# Fitting a nanobody to a HEPN domain-containing protein

The nanobody in this study covered a largely helical surface of a HEPN domain-containing protein, where hydrophobic side chains lay among charged and polar ones. All structures and outcomes described here were computed, and none was checked by experiment.

Target: MTLDELEREGYIKRLPADKKKVEDALNIAKRDVKVAKSVLREDVDWAFPIAYNAMLQAIRALMFSKGYRPSGRNQHISVVRFAELFLRREDVIVLDRMRRKRHATIYDTAGTISIREAENAVERAEKLVHEIERMLKGD

Starting nanobody: QVQLQESGGGLVQPGGSLRLSCAASGSVSQLFMQGWYRQPPGKQREWVATIISDKAAVYADSVKGRFAISRDNAKNTVYLQMNDLKPEDTAVYYCNARDPFDASWGQGTQVTVSS

Predicted structure:
């Protein structure tokens, strides 16, 4: 889909350009990676959803930089649809899988995420945040 | 939507203490990650501390051992106890509340550490 189609379908809406919104979202993403790394040693069940949030915030920074915000009934899906246009397919697949699994750690029982899974989530989030930061520097 | 209000800022001498409060209202269901950021004069906003639910606290290196973050779930309020304050701690302090989807910011409270 194109950006116009995503807007027409209600996944995204126009947002006046605001460098502060871009900067704030990126800074949150970078700090969430740092927090996820620290928590990984203490509570892997929290490291996973924090890593996912880092990815979400980085992609929101990219959306803001292009003059859009997530919209619609499920804004997490809207972020995934937007990511399909600008990010590598393998990163989008990981993001969408994490989106579907995020509730297991917040609303379900402890111990649903393995240490390997949490470690991979944090590594993937860090790489994505770095990649998006590089894309934003070309603005 | 969540609204955040900081309080407890002020003027304090080096070595002194202050306790900041961040009261949350509105759609305050299960907020799982809350924290403090600060903006020193002429600088960008920087991270200070984060509390994850009531289980873990993580701090920036510059404040470890001097600052303590805590949460009162009954009052939906997060506290930042700031001890051994230094002139470089002078900043506007902002609280932040995050869930896996949304983030909200307060309006800020001024902390000034001066002789």
């Amino acid at each position: 889909m194109t950006l116009d189609e995503l807007e027409r379908e209600g996944y995204i809406k126009r947002l006046p350009a605001d460098k502060k919104k871009v900067e704030d979202a990126l800074n949150i993403a970078k700090r969430d990676v740092k927090v996820a790394k620290s928590v990984l040693r203490e509570d892997v069940d929290w490291a996973f959803p924090i890593a996912y949030n880092a990815m979400l915030q980085a992609i929101r920074a990219l959306m803001f930089s292009k003059g859009y915000r997530p919209s619609g009934r499920n804004q997490h899906i809207s972020v995934v649809r937007f990511a399909e246009l600008f990010l590598r397919r393998e990163d989008v697949i990981v993001l969408d899988r994490m989106r579907r699994k995020r509730h297991a750690t917040i609303y379900d029982t402890a111990g649903t995420i393995s240490i390997r899974e949490a470690e991979n989530a944090v590594e993937r989030a860090e790489k994505l945040v770095h990649e998006i930061e590089r894309m934003l520097k070309g603005d | 939507q969540v609204q955040l209000q900081e309080s407890g800022g002020g003027l304090v001498q080096p070595g002194g203490s202050l306790r900041l409060s961040c009261a949350a209202s509105g759609s305050v269901s299960q907020l799982f990650m809350q924290g403090w950021y600060r903006q020193p004069p002429g600088k960008q906003r920087e991270w200070v501390a984060t509390i994850i639910s009531d289980k873990a606290a993580v701090y920036a290196d510059s404040v470890k051992g001097r600052f303590a973050i805590s949460r009162d779930n009954a009052k939906n309020t997060v506290y930042l106890q700031m001890n051994d304050l230094k002139p470089e701690d002078t900043a506007v302090y902002y609280c932040n509340a995050r869930d896996p989807f949304d983030a909200s910011w307060g309006q800020g409270t001024q902390v000034t550490v001066s002789s």

Numbering runs sequentially along each chain, without an antibody scheme. Substitutions always refer to the binder. Each design was made from, and compared with, the baseline: the best design up to that point.

## 1. S53P + K55R + V58I

In CDR2, S53 grazed target W46, K55 grazed target D43, and V58 rested against target V35 and S38. The variant was predicted to bind more weakly than the baseline. It had no reliable pose, so the effects of a constraining proline and two larger side chains could not be separated.

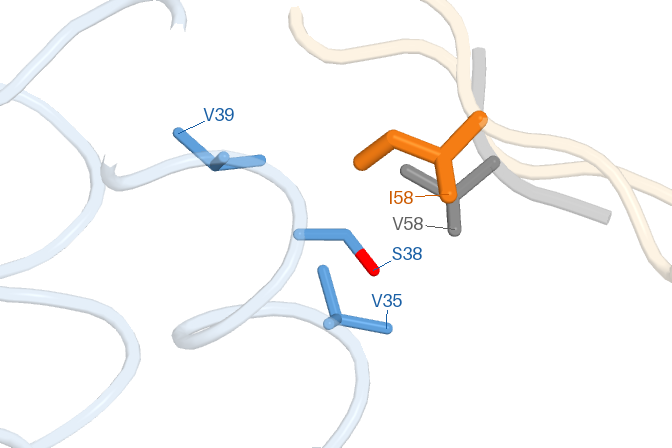
V58I beside target V35, S38 and V39, with the old side chain gray, the new one orange and target residues blue. The close-ups each come from a single predicted structure, whose polar contacts are dashed; the text follows the consensus of the predictions, so the two can differ.

## 2. D99G + F101Y

In CDR3, D99 lay at the edge of target N53, while F101 packed against target L56, Q75 and H76. Predicted affinity declined. The variant could not be placed with confidence. Glycine may have loosened the loop, or tyrosine's hydroxyl may have fitted poorly.

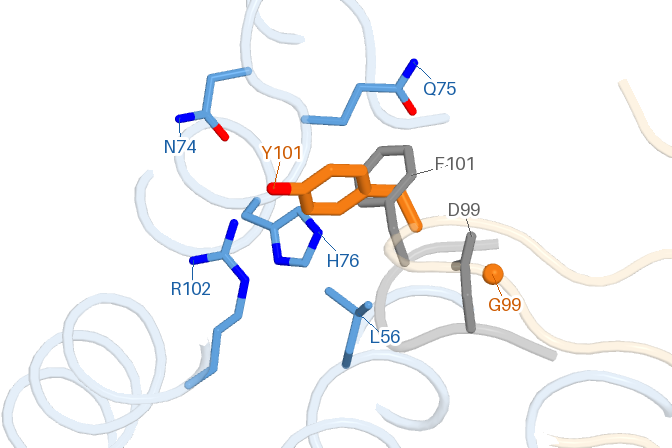
F101Y + D99G laid onto the earlier pose, near target L56, Q75 and H76.

## 3. S53L + R98K

S53 only brushed target W46, but R98 in CDR3 formed a salt bridge with target D32. The pair yielded a binder expected to grip less firmly than the baseline. With the pose uncertain, it was unclear whether lysine, which retained the positive charge, also retained the bridge.

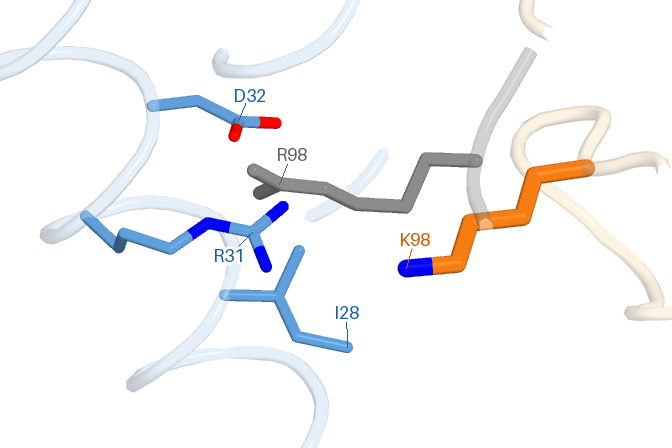
R98K near target I28, R31 and D32.

## 4. I52V + P100H + F101E

I52 in CDR2 packed against target W46 and I50. P100 skimmed target N53, L56 and H76, beside the site filled by F101. The variant was predicted to bind on par with the baseline, and was not kept.

V52 preserved the packing, and binder T50 gained contact with target V35. H100 made a backbone hydrogen bond to target H76, while E101 only grazed target Q75, H76 and R102. The gains may have offset the loss of aromatic packing.

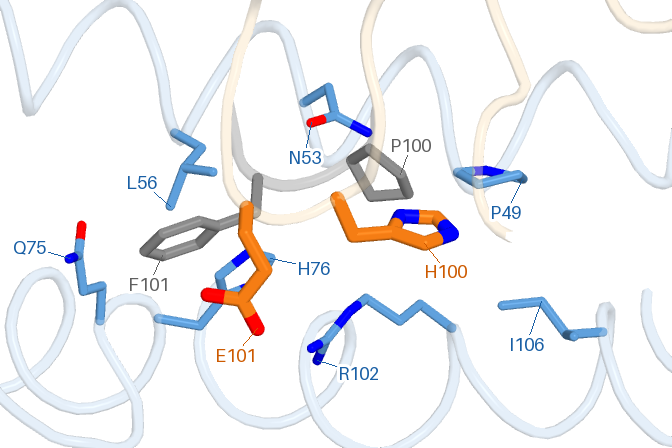
F101E + P100H near target N53, L56, Q75, H76 and R102.

## 5. P100G

The proline lightly touching target N53, L56 and H76 was replaced on its own. Predicted affinity held steady, and the baseline stood. No dependable pose emerged, but the result suggested that proline's rigid ring was dispensable.

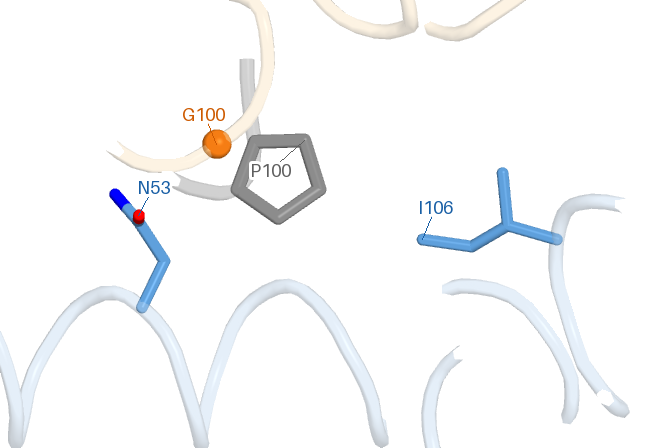
P100G near target N53 and I106.

## 6. I52V + F101L

Both hydrophobic residues became smaller: I52, against target W46 and I50, and F101, against target L56, Q75 and H76. The resulting binder was expected to grip about as firmly as the baseline, which remained in place. Both new side chains kept the same partners, and binder T50 again met target V35. Position 101 apparently did not require an aromatic ring.

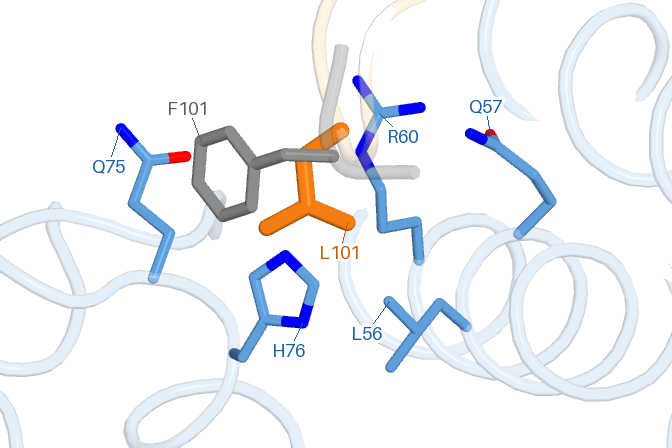
F101L among target L56, Q57, R60, Q75 and H76.

## 7. F32L + M33A + D99N + F101N

In CDR1, F32 packed against target W46 and M33 against target I50. In CDR3, D99 brushed target N53 and F101 lay on target L56, Q75 and H76. Weaker binding than the baseline was predicted. There was no trustworthy pose, though stripping hydrophobic surface from two loops at once was a plausible cause.

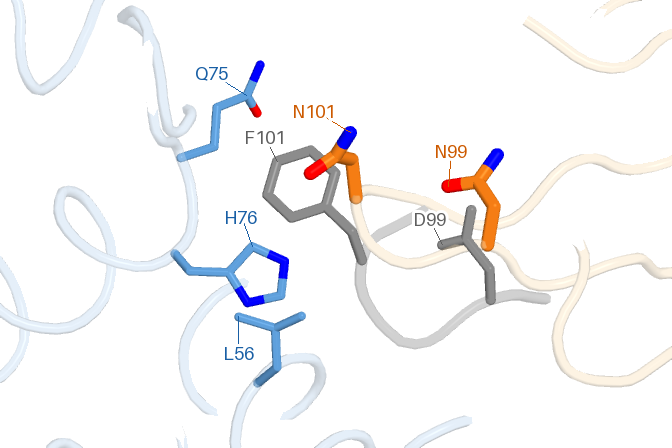
F101N + D99N laid onto the earlier pose, near target L56, Q75 and H76.

## 8. I52W + D99I + F101I

I52 sat against target W46 and I50, D99 near target N53, and F101 against target L56, Q75 and H76. Computed affinity fell, and the pose was unresolved. Tryptophan may have been too bulky for position 52. Like the other designs that replaced D99, this one also altered F101, leaving the aspartate's role uncertain.

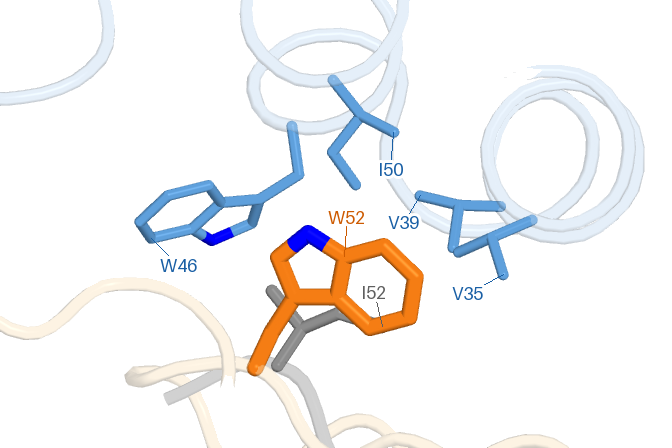
I52W laid onto the earlier pose, among target V35, V39, W46 and I50.

## 9. R98Q

This substitution removed the arginine that formed a salt bridge with target D32. It yielded a binder predicted to grip more firmly, and became the baseline.

Q98 hydrogen-bonded to target R31. Because the target presented opposite charges side by side, a positive residue attracted to D32 could also have been repelled by R31. Glutamine's neutral amide, able both to donate and to accept hydrogen bonds, probably suited this mixed site better.

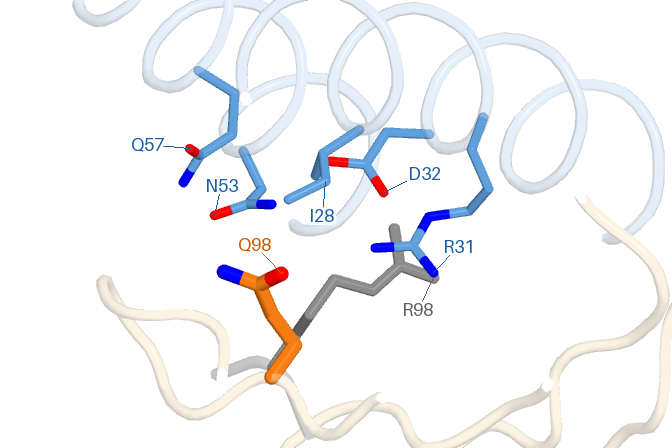
R98Q near target I28, R31, D32, N53 and Q57.

## 10. S53R + P100G

In the new baseline, S53 had no persistent target contact, and P100 grazed target N53, H76 and R102. The variant was predicted to bind more strongly, and both substitutions were carried forward.

R53 packed against target W46, as arginine's long chain and flat charged group often do with aromatic rings. G100 lightly touched target N53 and Q57. P100G alone had made little difference, which pointed toward the arginine, but that comparison preceded R98Q.

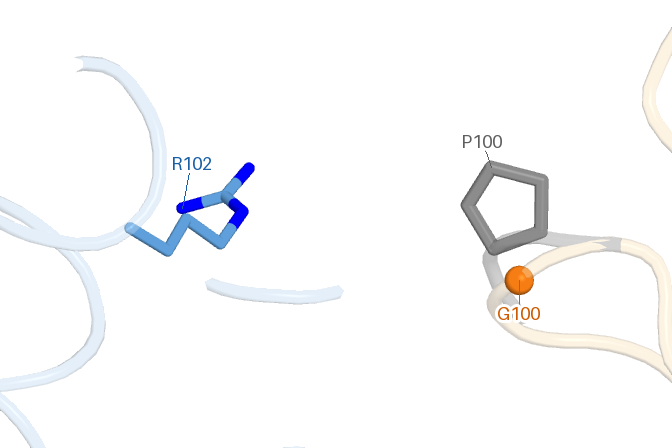
P100G with target R102.

## 11. A56I + F101L

A56 in CDR2 just reached target V39. F101 now packed against target L56, R60, P70, Q75, H76 and V79, with a backbone hydrogen bond to target Q57. Predicted affinity improved, making this the baseline.

I56 extended lightly across target V39, E42, D43 and W46. L101 gave up packing on target P70 and V79 but kept the other contacts and added a backbone bond to target R60. Binder W47 also gained packing on target V35. Wider coverage by CDR2, better seating of CDR3, or both could have accounted for the gain.

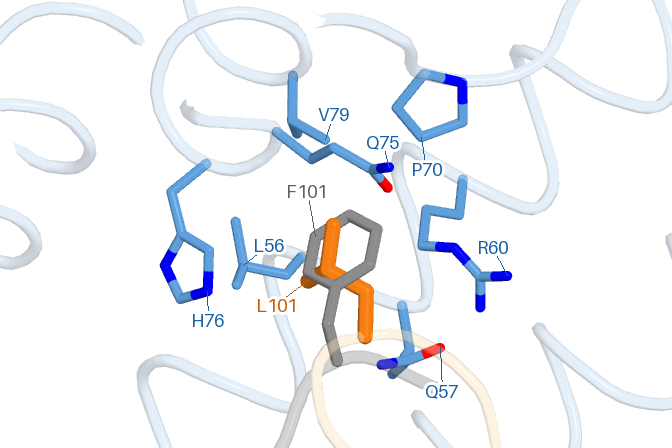
F101L among target L56, Q57, R60, P70, Q75, H76 and V79.

## 12. L31I

L31 in CDR1 made no lasting contact with the target. Its replacement gave a binder expected to grip just as firmly, and was not adopted. I31 also stayed clear of the target, which probably explained why exchanging these isomers mattered so little.

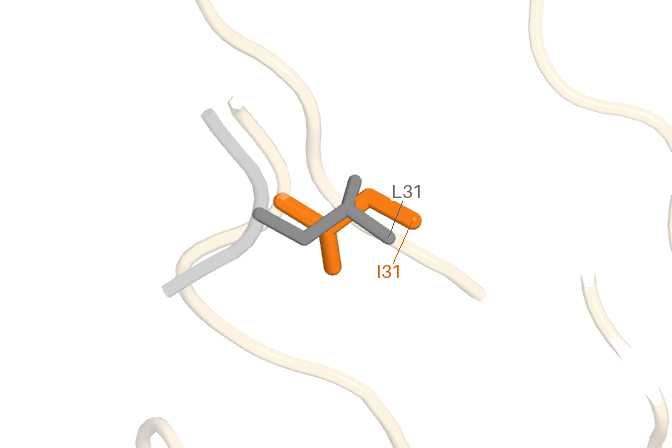
L31I, with no target residue close enough to be drawn.

## 13. F32V + T50W + I52S + I56H

F32 packed on target W46, and T50 hydrogen-bonded to target R31 while resting on target V35. I52 contacted target V35, W46 and I50, and I56 skimmed target V39, E42, D43 and W46. The variant was predicted to bind more weakly than the baseline.

The pose shifted. Binder W50, S52 and H56 gathered around target W46, with W50 also reaching target I50 and H56 hydrogen-bonding to target D43 and W46. V32 moved to target I106. The bond from position 50 to target R31 disappeared, as did the packing of binder W47 on R31 and binder M33 on target I50. The new contacts apparently did not compensate for those lost.

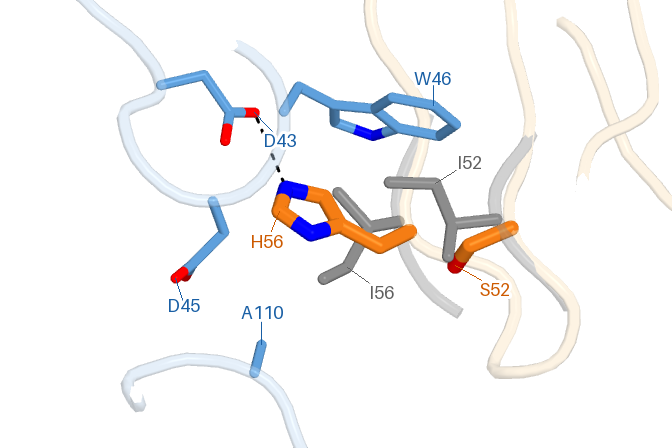
I56H + I52S, with the old binder laid onto the new pose, near target D43, D45, W46 and A110.

## 14. F32L + Q34M + I52V + A103I

F32 lay on target W46, Q34 had no stable target contact, I52 touched target V35, W46 and I50, and A103 in CDR3 grazed target I28. Modelled affinity rose, and all four substitutions entered the baseline.

L32 packed against target P49 and I50, V52 retained target W46 and I50, and M34 remained off the interface. I103 packed against target I28 and Q57. Binder I56 settled onto target V39, and Q98 bonded to both target R31 and D32. Better hydrophobic fit may have outweighed several losses, including a salt bridge between binder D102 and target R60, although no single substitution could be credited.

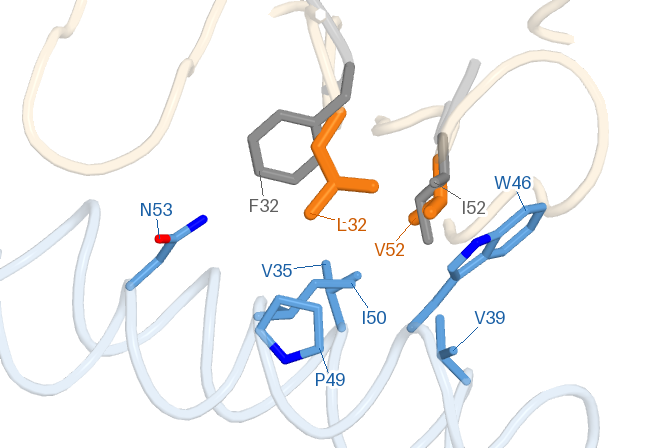
I52V + F32L near target V35, V39, W46, P49 and I50.

## 15. R53Y + G100S + L101Y

R53 packed on target W46. The backbones of G100 and L101 hydrogen-bonded to target Q57, and the leucine nestled among target L56, R60, Q75, H76 and V79. These substitutions yielded a binder predicted to grip far less firmly than the baseline.

Y53 still lay against target W46, but the bonds to target Q57 were gone. The S100 backbone bonded instead to target H76, which was also the only packing partner left to Y101. CDR3 had probably been unseated by the added bulk at position 100, position 101 or both.

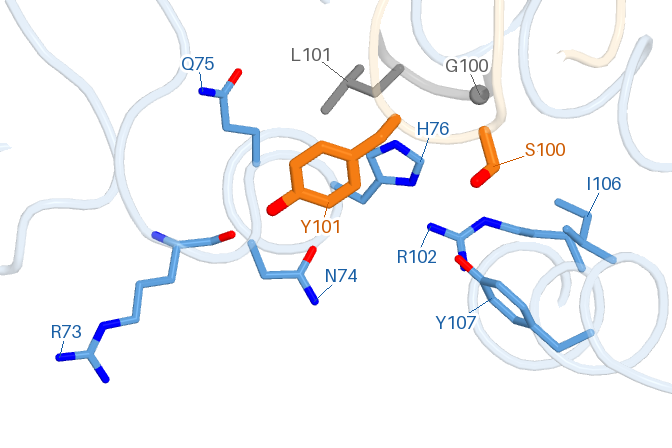
L101Y + G100S, with the old binder laid onto the new pose, near target R73, N74, Q75, H76 and R102.

## 16. Q98H

Q98 hydrogen-bonded to both target R31 and D32. The histidine variant was predicted to show weaker binding than the baseline. H98 bonded to target N53 instead, suggesting that its rigid ring could not span the charged pair as the flexible glutamine had.

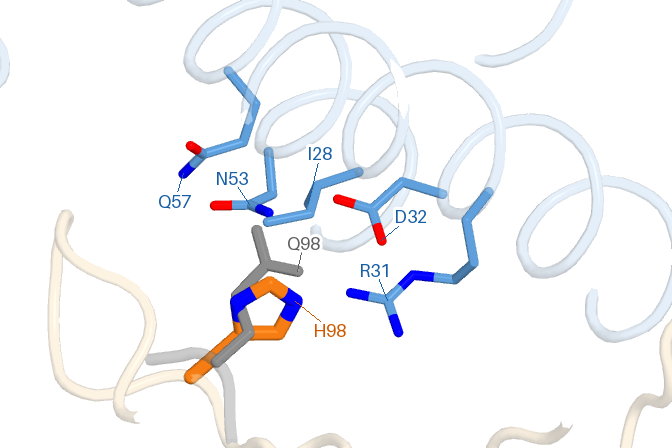
Q98H near target R31, D32, N53 and Q57.

## 17. M33L + D54N + K55G

M33 packed against target I50, while D54 and K55 in CDR2 had no consistent target contacts. Predicted affinity improved, and the substitutions were kept.

L33 preserved the contact with target I50, N54 gained packing on target W46, and G55 stayed off the target. Removing the negative charge at position 54 may have eased its approach to W46, near the target's acidic E42 and D43, while glycine may have relaxed the turn. Their contributions were not isolated.

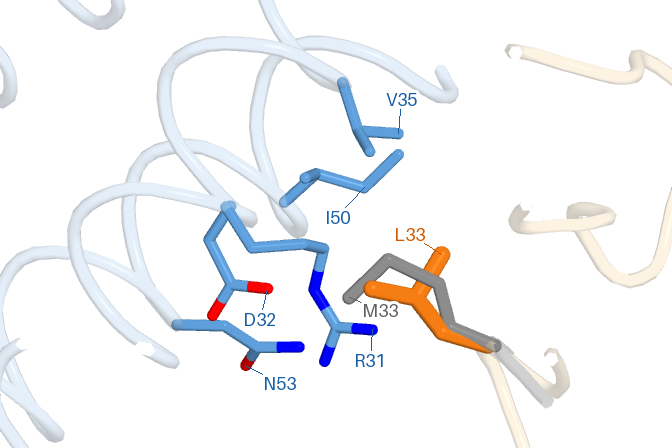
M33L near target R31, D32, V35, I50 and N53.

## What the predictions favored

Design 17 was the best overall, with a confidently modelled interface and far stronger predicted binding than the starting nanobody.

Final nanobody: QVQLQESGGGLVQPGGSLRLSCAASGSVSQLLLMGWYRQPPGKQREWVATIVRNGIAVYADSVKGRFAISRDNAKNTVYLQMNDLKPEDTAVYYCNAQDGLDISWGQGTQVTVSS

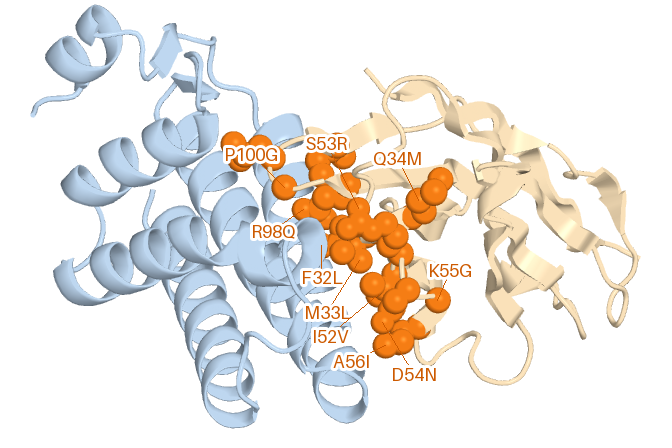
The final complex, with the target pale blue, the binder pale orange and side chains differing from the start shown as orange spheres.

The predictions favored medium-sized aliphatic side chains on the target's hydrophobic patches. Binder L32, L33 and V52 together covered target W46, P49 and I50, with R53 and N54 also lying against W46. Binder I56 and V58 covered target V39 and V35, and I103 reached target I28.

At target R31 and D32, neutral hydrogen-bonding groups were preferred. Glutamine at binder position 98 engaged both, and binder T50 and N96 also bonded to R31. Further along CDR3, glycine at 100 and leucine at 101 accompanied backbone bonds to target Q57, with the leucine seated among target L56, R60, Q75, H76 and V79. At the margins, binder Q30 bonded to target Y107, and framework R45 formed a salt bridge with target D24.

The clearest choices to avoid were arginine and histidine at position 98, each predicted to be inferior to glutamine. Tryptophan at 50 or 52, tyrosine at 101 and replacements of D99 appeared only in designs with weaker predicted binding, but always alongside other substitutions, so they warranted caution rather than exclusion.